Mutational analysis of a nanobody against a DUF1330 protein

The target is a DUF1330 domain-containing protein from Cellvibrionaceae, and the sequence used may represent a single domain. The site spans helices, strands and loops, and mixes hydrophobic with charged side chains.

Target sequence: MRSYIHVDVNIKDMERFKEYAARIPEIIEKHGGRYIVKGAEPKVIRSSDRIPQYVVVIEFPSVENADNFIKERESFGLTELFNQSTEGRILSVEGCI

Starting nanobody: QVQLVESGGGLVQAGGSLRLSCAASGFTDDNYLLWWYRQAPGKEREWVAAILVRSSNTWYADSVKGRFTISRDNAKNTVYLQMNSLKPEDTAVYYCNVDDLGSPSPHTHYWGQGTQVTVSA

Here is the predicted structure of the unmutated complex.
Amino acid sequence: MRSYIHVDVNIKDMERFKEYAARIPEIIEKHGGRYIVKGAEPKVIRSSDRIPQYVVVIEFPSVENADNFIKERESFGLTELFNQSTEGRILSVEGCI
Amino acid sequence: QVQLVESGGGLVQAGGSLRLSCAASGFTDDNYLLWWYRQAPGKEREWVAAILVRSSNTWYADSVKGRFTISRDNAKNTVYLQMNSLKPEDTAVYYCNVDDLGSPSPHTHYWGQGTQVTVSA
């Protein structure tokens, strides 16, 4: 089963976000990830809370690949950098195919 | 192929204005995040402003907020940096940098070659 990292955010601190965005691609590639959604300005059909500026979905070959990506991301302090620069969420979701 | 070309730099007196352009070509659409950076001699490169081109959301560094405005043209192939109330401290080479959000690759950023801005006292 493939695994997916879903991100929806509003960028609050662009300088910190740029540092994150410069460092994260190497880790994504190392764990076999690829972007399948990079969506600025998502079309809102319904929302009961925050409307994100930016939506990302990264596909990984397996749950293990996605989990290892998250662990390495955290080990480089990129979790804190992302959290300081954005308002939003990151979800890990197993695919059905 | 993706190309970024900065233009509009020059010599201006303090208090003056300049308008920089970053012409972007080779992108499949307007789905990109564009930054302006500047670098003065002997200093680290510093971020100045950013635009999420499709939605026109903008961000500014504190040092330029209220003086600089980032925008795009109707054709969406050129991003501008309007610089007003210029100070000698704004003297630098100005670069644009783009992350192509329309690409599935995690390695999608491109740099221009820069344009010189000189603000005399």

Residues are numbered sequentially along each chain, not by an antibody scheme. All structures and effects on binding are computed rather than measured, so they may be mistaken. Each trial mutates the template, the best binder so far, which stays unchanged unless a replacement is stated.

Trial 1. Leu33Glu in CDR1 is paired with Asn57Lys in CDR2. Leu33 grazes target Met14 and Phe17, and Asn57 just reaches target Gln53. Predicted affinity decreases. Glu33 hydrogen-bonds to target Tyr54 and Lys57 makes only marginal contacts, while binder Trp59 loses target Ile11 and binder Ala50 loses target Met14. A carboxylate may suit this hydrophobic patch poorly, although the lysine could also contribute.

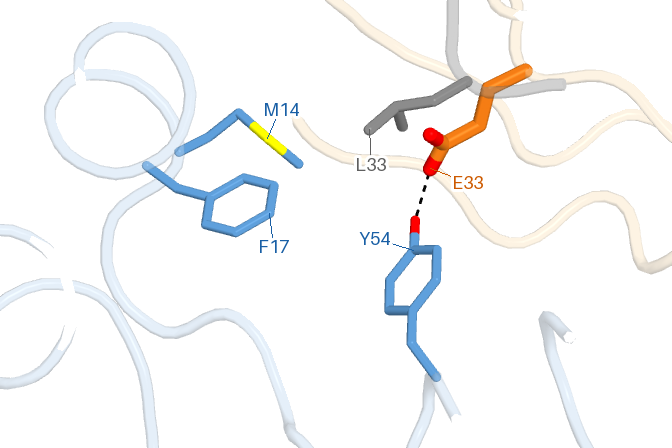
Leu33Glu with target Met14, Phe17 and Tyr54, showing the old side chain in gray, the new one in orange and target residues in blue. Each close-up shows one of several predicted models, with close polar atoms joined by dashes; a bond that most other predictions lack is treated as absent in the text.

Trial 2. Asn31Arg and Asp100Lys add positive charge to CDR1 and CDR3. Asn31 hydrogen-bonds to the backbone of target Lys38, and Asp100 bonds to that lysine through its own backbone. The pair is predicted to be tolerated, with no clear gain. Both bonds disappear, as does one from binder Ser103, which suggests that they contribute little in this template.

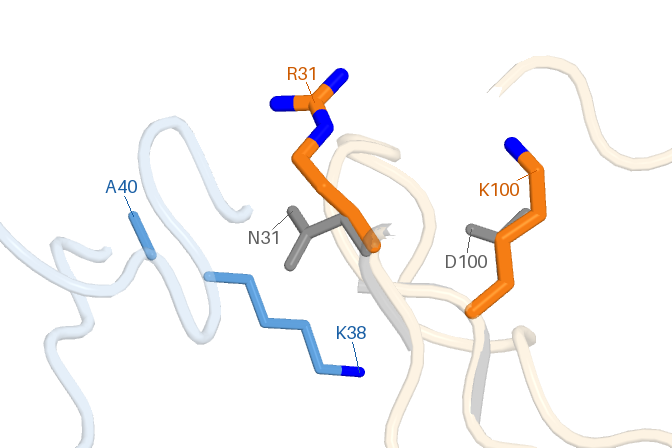
Asn31Arg and Asp100Lys with target Lys38 and Ala40.

Trial 3. Leu101Asp and Pro106Ser alter CDR3, where the leucine lies against target Lys38 and Tyr54 and the proline against target Pro25. Predicted affinity is essentially unchanged. Neither new residue holds a contact, but the binder shifts, and its Asp99 and Asp100 form salt bridges with target Lys18 and Lys38, respectively. These may offset the lost packing.

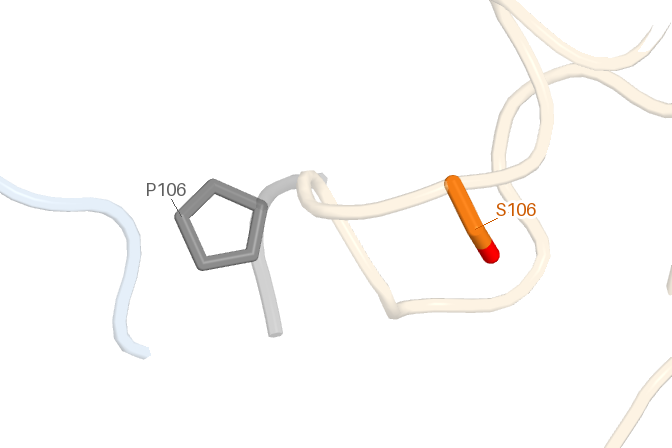
Pro106Ser, with the old binder superimposed on the new pose and no target residue near enough to draw.

Trial 4. Asp99Arg and Ser105Gly change two CDR3 residues near target Lys38, which Asp99 brushes and the Ser105 backbone hydrogen-bonds. The variant ranks far worse. It cannot be placed reliably on the target, so contacts offer no explanation. A bulky cation near target lysines and a more flexible loop are both possible causes.

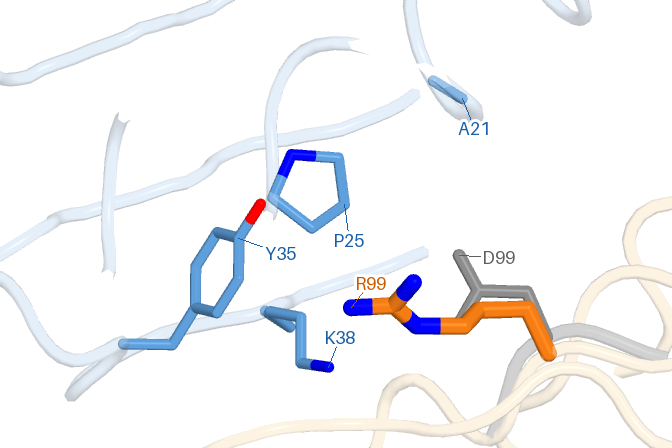
Asp99Arg, superimposed on the earlier pose, with target Ala21, Pro25, Tyr35 and Lys38.

Trial 5. Leu52Ile in CDR2 accompanies Asn97Phe in CDR3. Leu52 rests on target Ala40, and Asn97 hydrogen-bonds to target Lys18. The calculation disfavors the pair. Ile52 keeps its contact, whereas Phe97 lies against Lys18 without the hydrogen bond, and binder Ser103 loses its bond to target Lys38. Depriving the Lys18 amino group of a polar partner is a plausible cost.

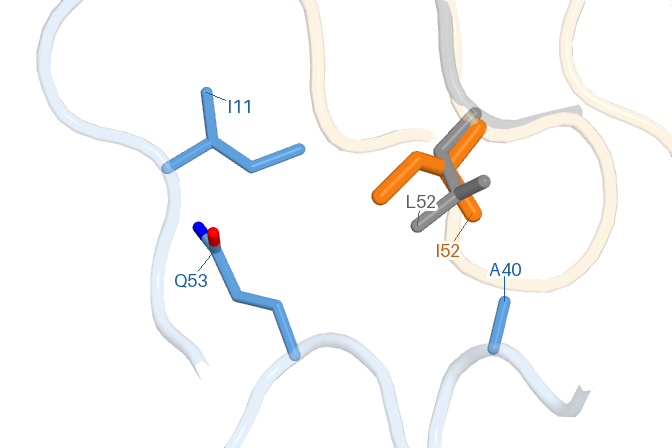
Leu52Ile with target Ile11, Ala40 and Gln53.

Trial 6. Arg54Asp and Asp99Asn replace two peripheral residues: Arg54 in CDR2 skims target Ala40 and Glu41, and Asp99 skims target Lys38. Predicted affinity decreases sharply, and no dependable model of the complex emerges. Repulsion between binder Asp54 and target Glu41 is conceivable, but there are no contacts to support this.

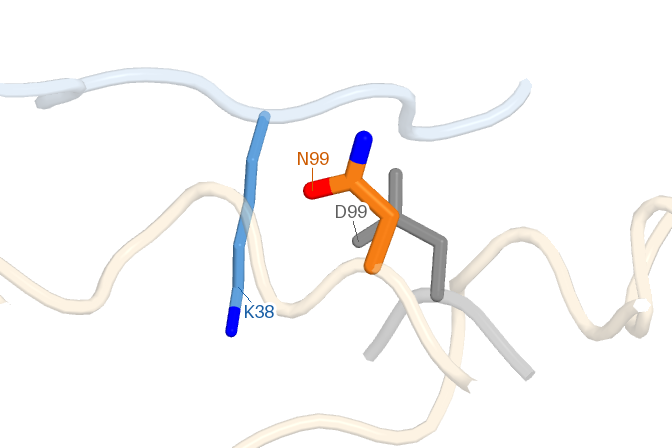
Asp99Asn with target Lys38.

Trial 7. Leu33Phe is combined with Leu101Val. Leu33 only grazes target Met14 and Phe17, while Leu101 lies against target Lys38 and Tyr54. The pair is predicted to boost binding, and both mutations enter the template. Phe33 packs against target Ile11, Met14, Phe17 and Tyr54, while Val101 meets target Ala21 and bonds to Lys38 through its backbone. The aromatic ring probably fills the hydrophobic patch more completely, with the smaller valine perhaps making room. This apparently outweighs the contacts that binder Pro104 and His107 lose with target Tyr35 and Pro25.

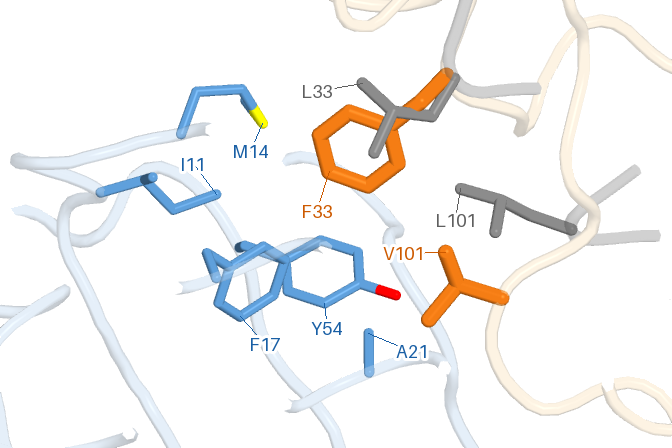
Leu101Val and Leu33Phe with target Ile11, Met14, Phe17, Ala21 and Tyr54, the old binder superimposed on the new pose.

Trial 8. Ser55Thr and Ser103Lys replace a CDR2 serine that rests on target Glu41 and a CDR3 serine that lightly touches target Pro25 and Lys38. The variant ranks worse. Thr55 retains its contact, but Lys103 sits close to Lys38, making charge repulsion a likely factor. A hydrogen bond from binder framework residue Tyr37 to target Lys18 is also lost.

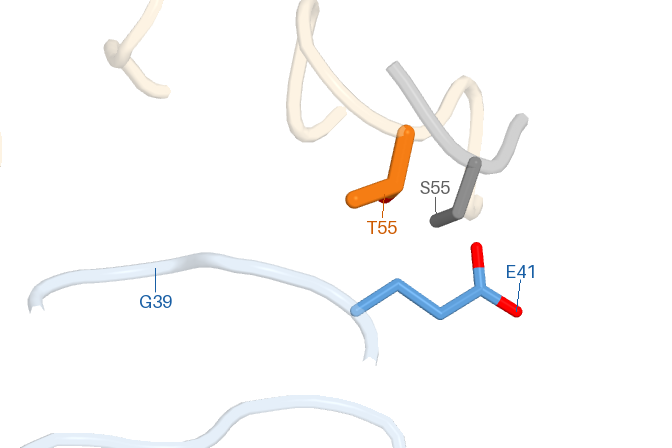
Ser55Thr with target Gly39 and Glu41.

Trial 9. Gly102Ser and His107Asn both fall in CDR3. Gly102 brushes target Pro25, Tyr35 and Lys38, and His107 just reaches target Glu26. Together they are predicted to diminish binding. Ser102 only grazes Lys38 and Asn107 has no stable partner. Binder Leu52 gains target Tyr54, but binder Val101 leaves target Ala21 and binder Tyr37 loses its bond to target Lys18. The glycine may permit a loop shape that a side chain disturbs.

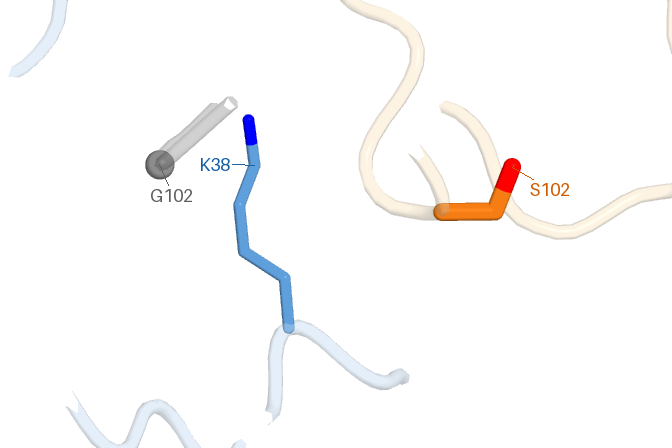
Gly102Ser with target Lys38, the old binder superimposed on the new pose.

Trial 10. Leu52Val is paired with Asp100Thr. In this template Leu52 skims target Gly39, Gln53 and Tyr54, and Asp100 forms a salt bridge with target Lys38. The calculation strongly disfavors the variant. Val52 loses contact, the salt bridge disappears and the binder shifts. Despite new contacts elsewhere, its Phe33 and Val101 part from target Phe17 and Ala21. The salt bridge may help hold this pose; it was absent from the template of trial 2, where replacing Asp100 was tolerated.

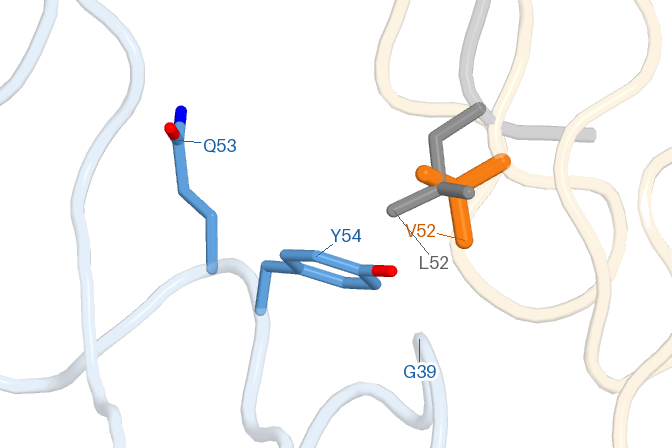
Leu52Val with target Gly39, Gln53 and Tyr54.

Trial 11. Trp35Tyr and Ala50Lys change two residues that pack against target Met14, with Trp35 also lying along target Lys18. The combination is predicted to be severely damaging. No reliable binding geometry is found, so the cause is uncertain. A long, charged lysine may not fit beside Met14, and tyrosine offers less nonpolar surface than tryptophan.

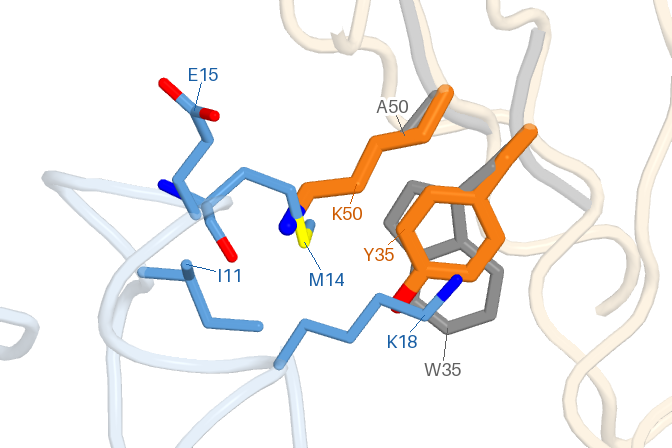
Ala50Lys and Trp35Tyr, superimposed on the earlier pose, with target Ile11, Met14, Glu15 and Lys18.

Trial 12. Asn31Asp and Asn97Gly replace amides that hydrogen-bond to the backbone of target Lys38 and to target Lys18, respectively. A large decrease in predicted affinity follows. Asp31 still touches Lys38, but both bonds are gone, and new contacts from binder Leu52 and Asn57 evidently do not compensate. Since the Asn31 bond was dispensable in trial 2 and the Asn97 bond was also lost in trial 5, position 97 is the likelier cause.

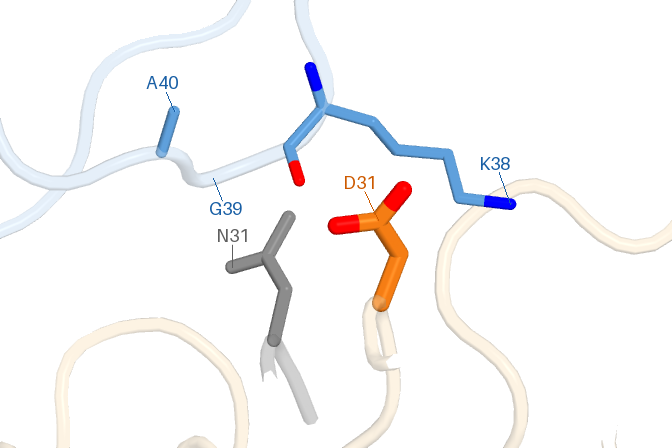
Asn31Asp with target Lys38, Gly39 and Ala40.

Trial 13. Asp100Tyr and Gly102Ala alter the salt-bridge partner of target Lys38 and the glycine that brushes target Pro25, Tyr35 and Lys38. This variant ranks worse than the template. Neither new residue engages the target steadily. Binder Pro106 and His107 gain contacts, but binder Phe33 and Val101 again lose target Phe17 and Ala21. The resemblance to trials 9 and 10 suggests that this stretch of CDR3 helps position the hydrophobic contacts.

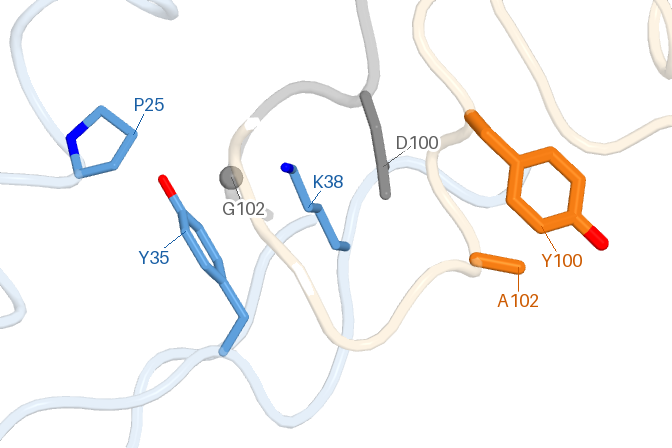
Asp100Tyr and Gly102Ala with target Pro25, Tyr35 and Lys38.

Trial 14. Phe33Val accompanies Pro106Ala. Phe33 contacts target Ile11, Met14, Phe17 and Tyr54, and Pro106 rests on target Pro25. The pair is predicted to diminish binding greatly. Ala106 keeps Pro25 and adds target Tyr35, whereas Val33 merely grazes Tyr54, and binder Asn97 loses its bond to target Lys18. Valine is probably too small to span the hydrophobic patch.

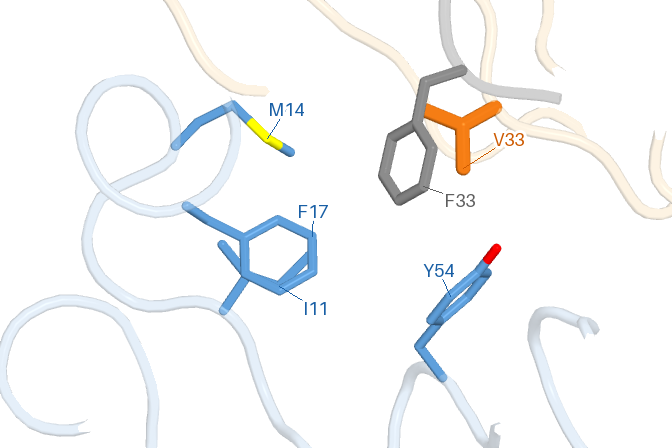
Phe33Val with target Ile11, Met14, Phe17 and Tyr54.

Trial 15. Asn57Ser is combined with the reversion Val101Leu. Asn57 lies against target Gln53, while Val101 touches target Ala21 and bonds through its backbone to target Lys38. Predicted affinity decreases. Ser57 scarcely reaches Gln53, and Leu101 engages target Phe17 and Tyr54 as binder Phe33 loses Phe17. The leucine may compete with the ring for space, although the shorter residue at 57 could share responsibility.

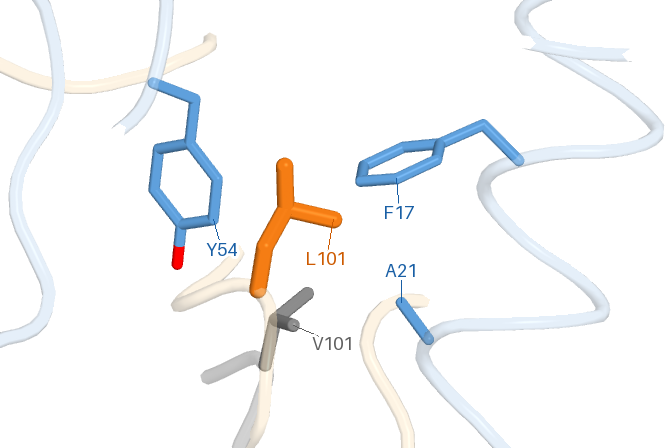
Val101Leu with target Phe17, Ala21 and Tyr54.

Trial 16. Asp99Thr and Ser105Arg change CDR3, where Asp99 now brushes target Lys18 and Ser105 has no stable contact. The calculation favors the pair, and both mutations enter the template. Thr99 only skims target Lys18 and Ala21, and Arg105 finds no steady partner, so their own contacts do not explain the gain. The effect may be indirect: binder Asn57 and Trp59 gain hydrogen bonds to target Gln53, and binder Val101 trades Ala21 for target Lys38, although binder Ala50 leaves target Met14.

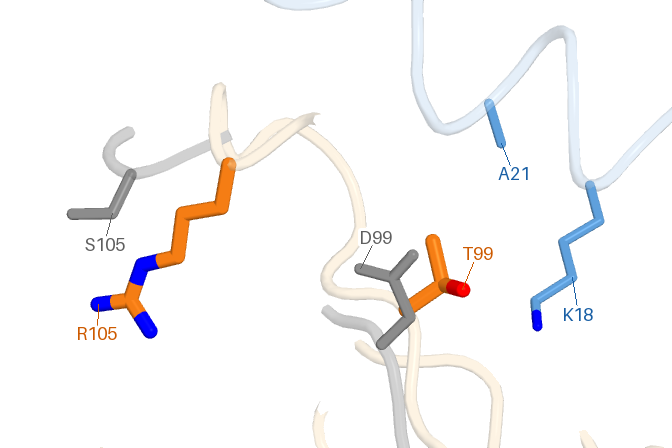
Asp99Thr and Ser105Arg with target Lys18 and Ala21.

The best design is that of trial 16, which carries Leu33Phe, Asp99Thr, Leu101Val and Ser105Arg. It ranks far better than the starting nanobody, and its interface is predicted with confidence.

Final nanobody: QVQLVESGGGLVQAGGSLRLSCAASGFTDDNYFLWWYRQAPGKEREWVAAILVRSSNTWYADSVKGRFTISRDNAKNTVYLQMNSLKPEDTAVYYCNVTDVGSPRPHTHYWGQGTQVTVSA

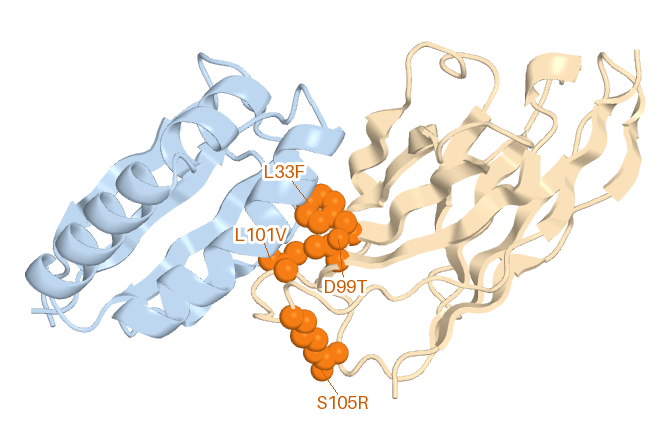
The final complex, with the target in pale blue, the binder in pale orange and side chains that differ from the start as orange spheres.

The predictions favor a binder that covers the target's Ile11, Met14, Phe17 and Tyr54 with aromatic side chains. Phenylalanine at binder position 33 reaches across this patch, supported by Trp35, Trp47 and Trp59 around target Met14 and by a compact valine at 101. They also favor polar partners at its edges: binder Asn97 and Tyr37 for target Lys18, and binder Asn57 and Trp59 for target Gln53. Once Phe33 and Val101 are present, keeping binder Leu52, Asp100 and Gly102 is preferred, as is threonine at 99 together with arginine at 105.

Because every mutation is tested in a pair, preferences at single positions remain inferences. With that limit, the predictions argue against a small or charged residue at binder position 33, lysine at 50 or 103, arginine at 99, aspartate at 54, and loss of the hydrogen-bonding side chain at 97.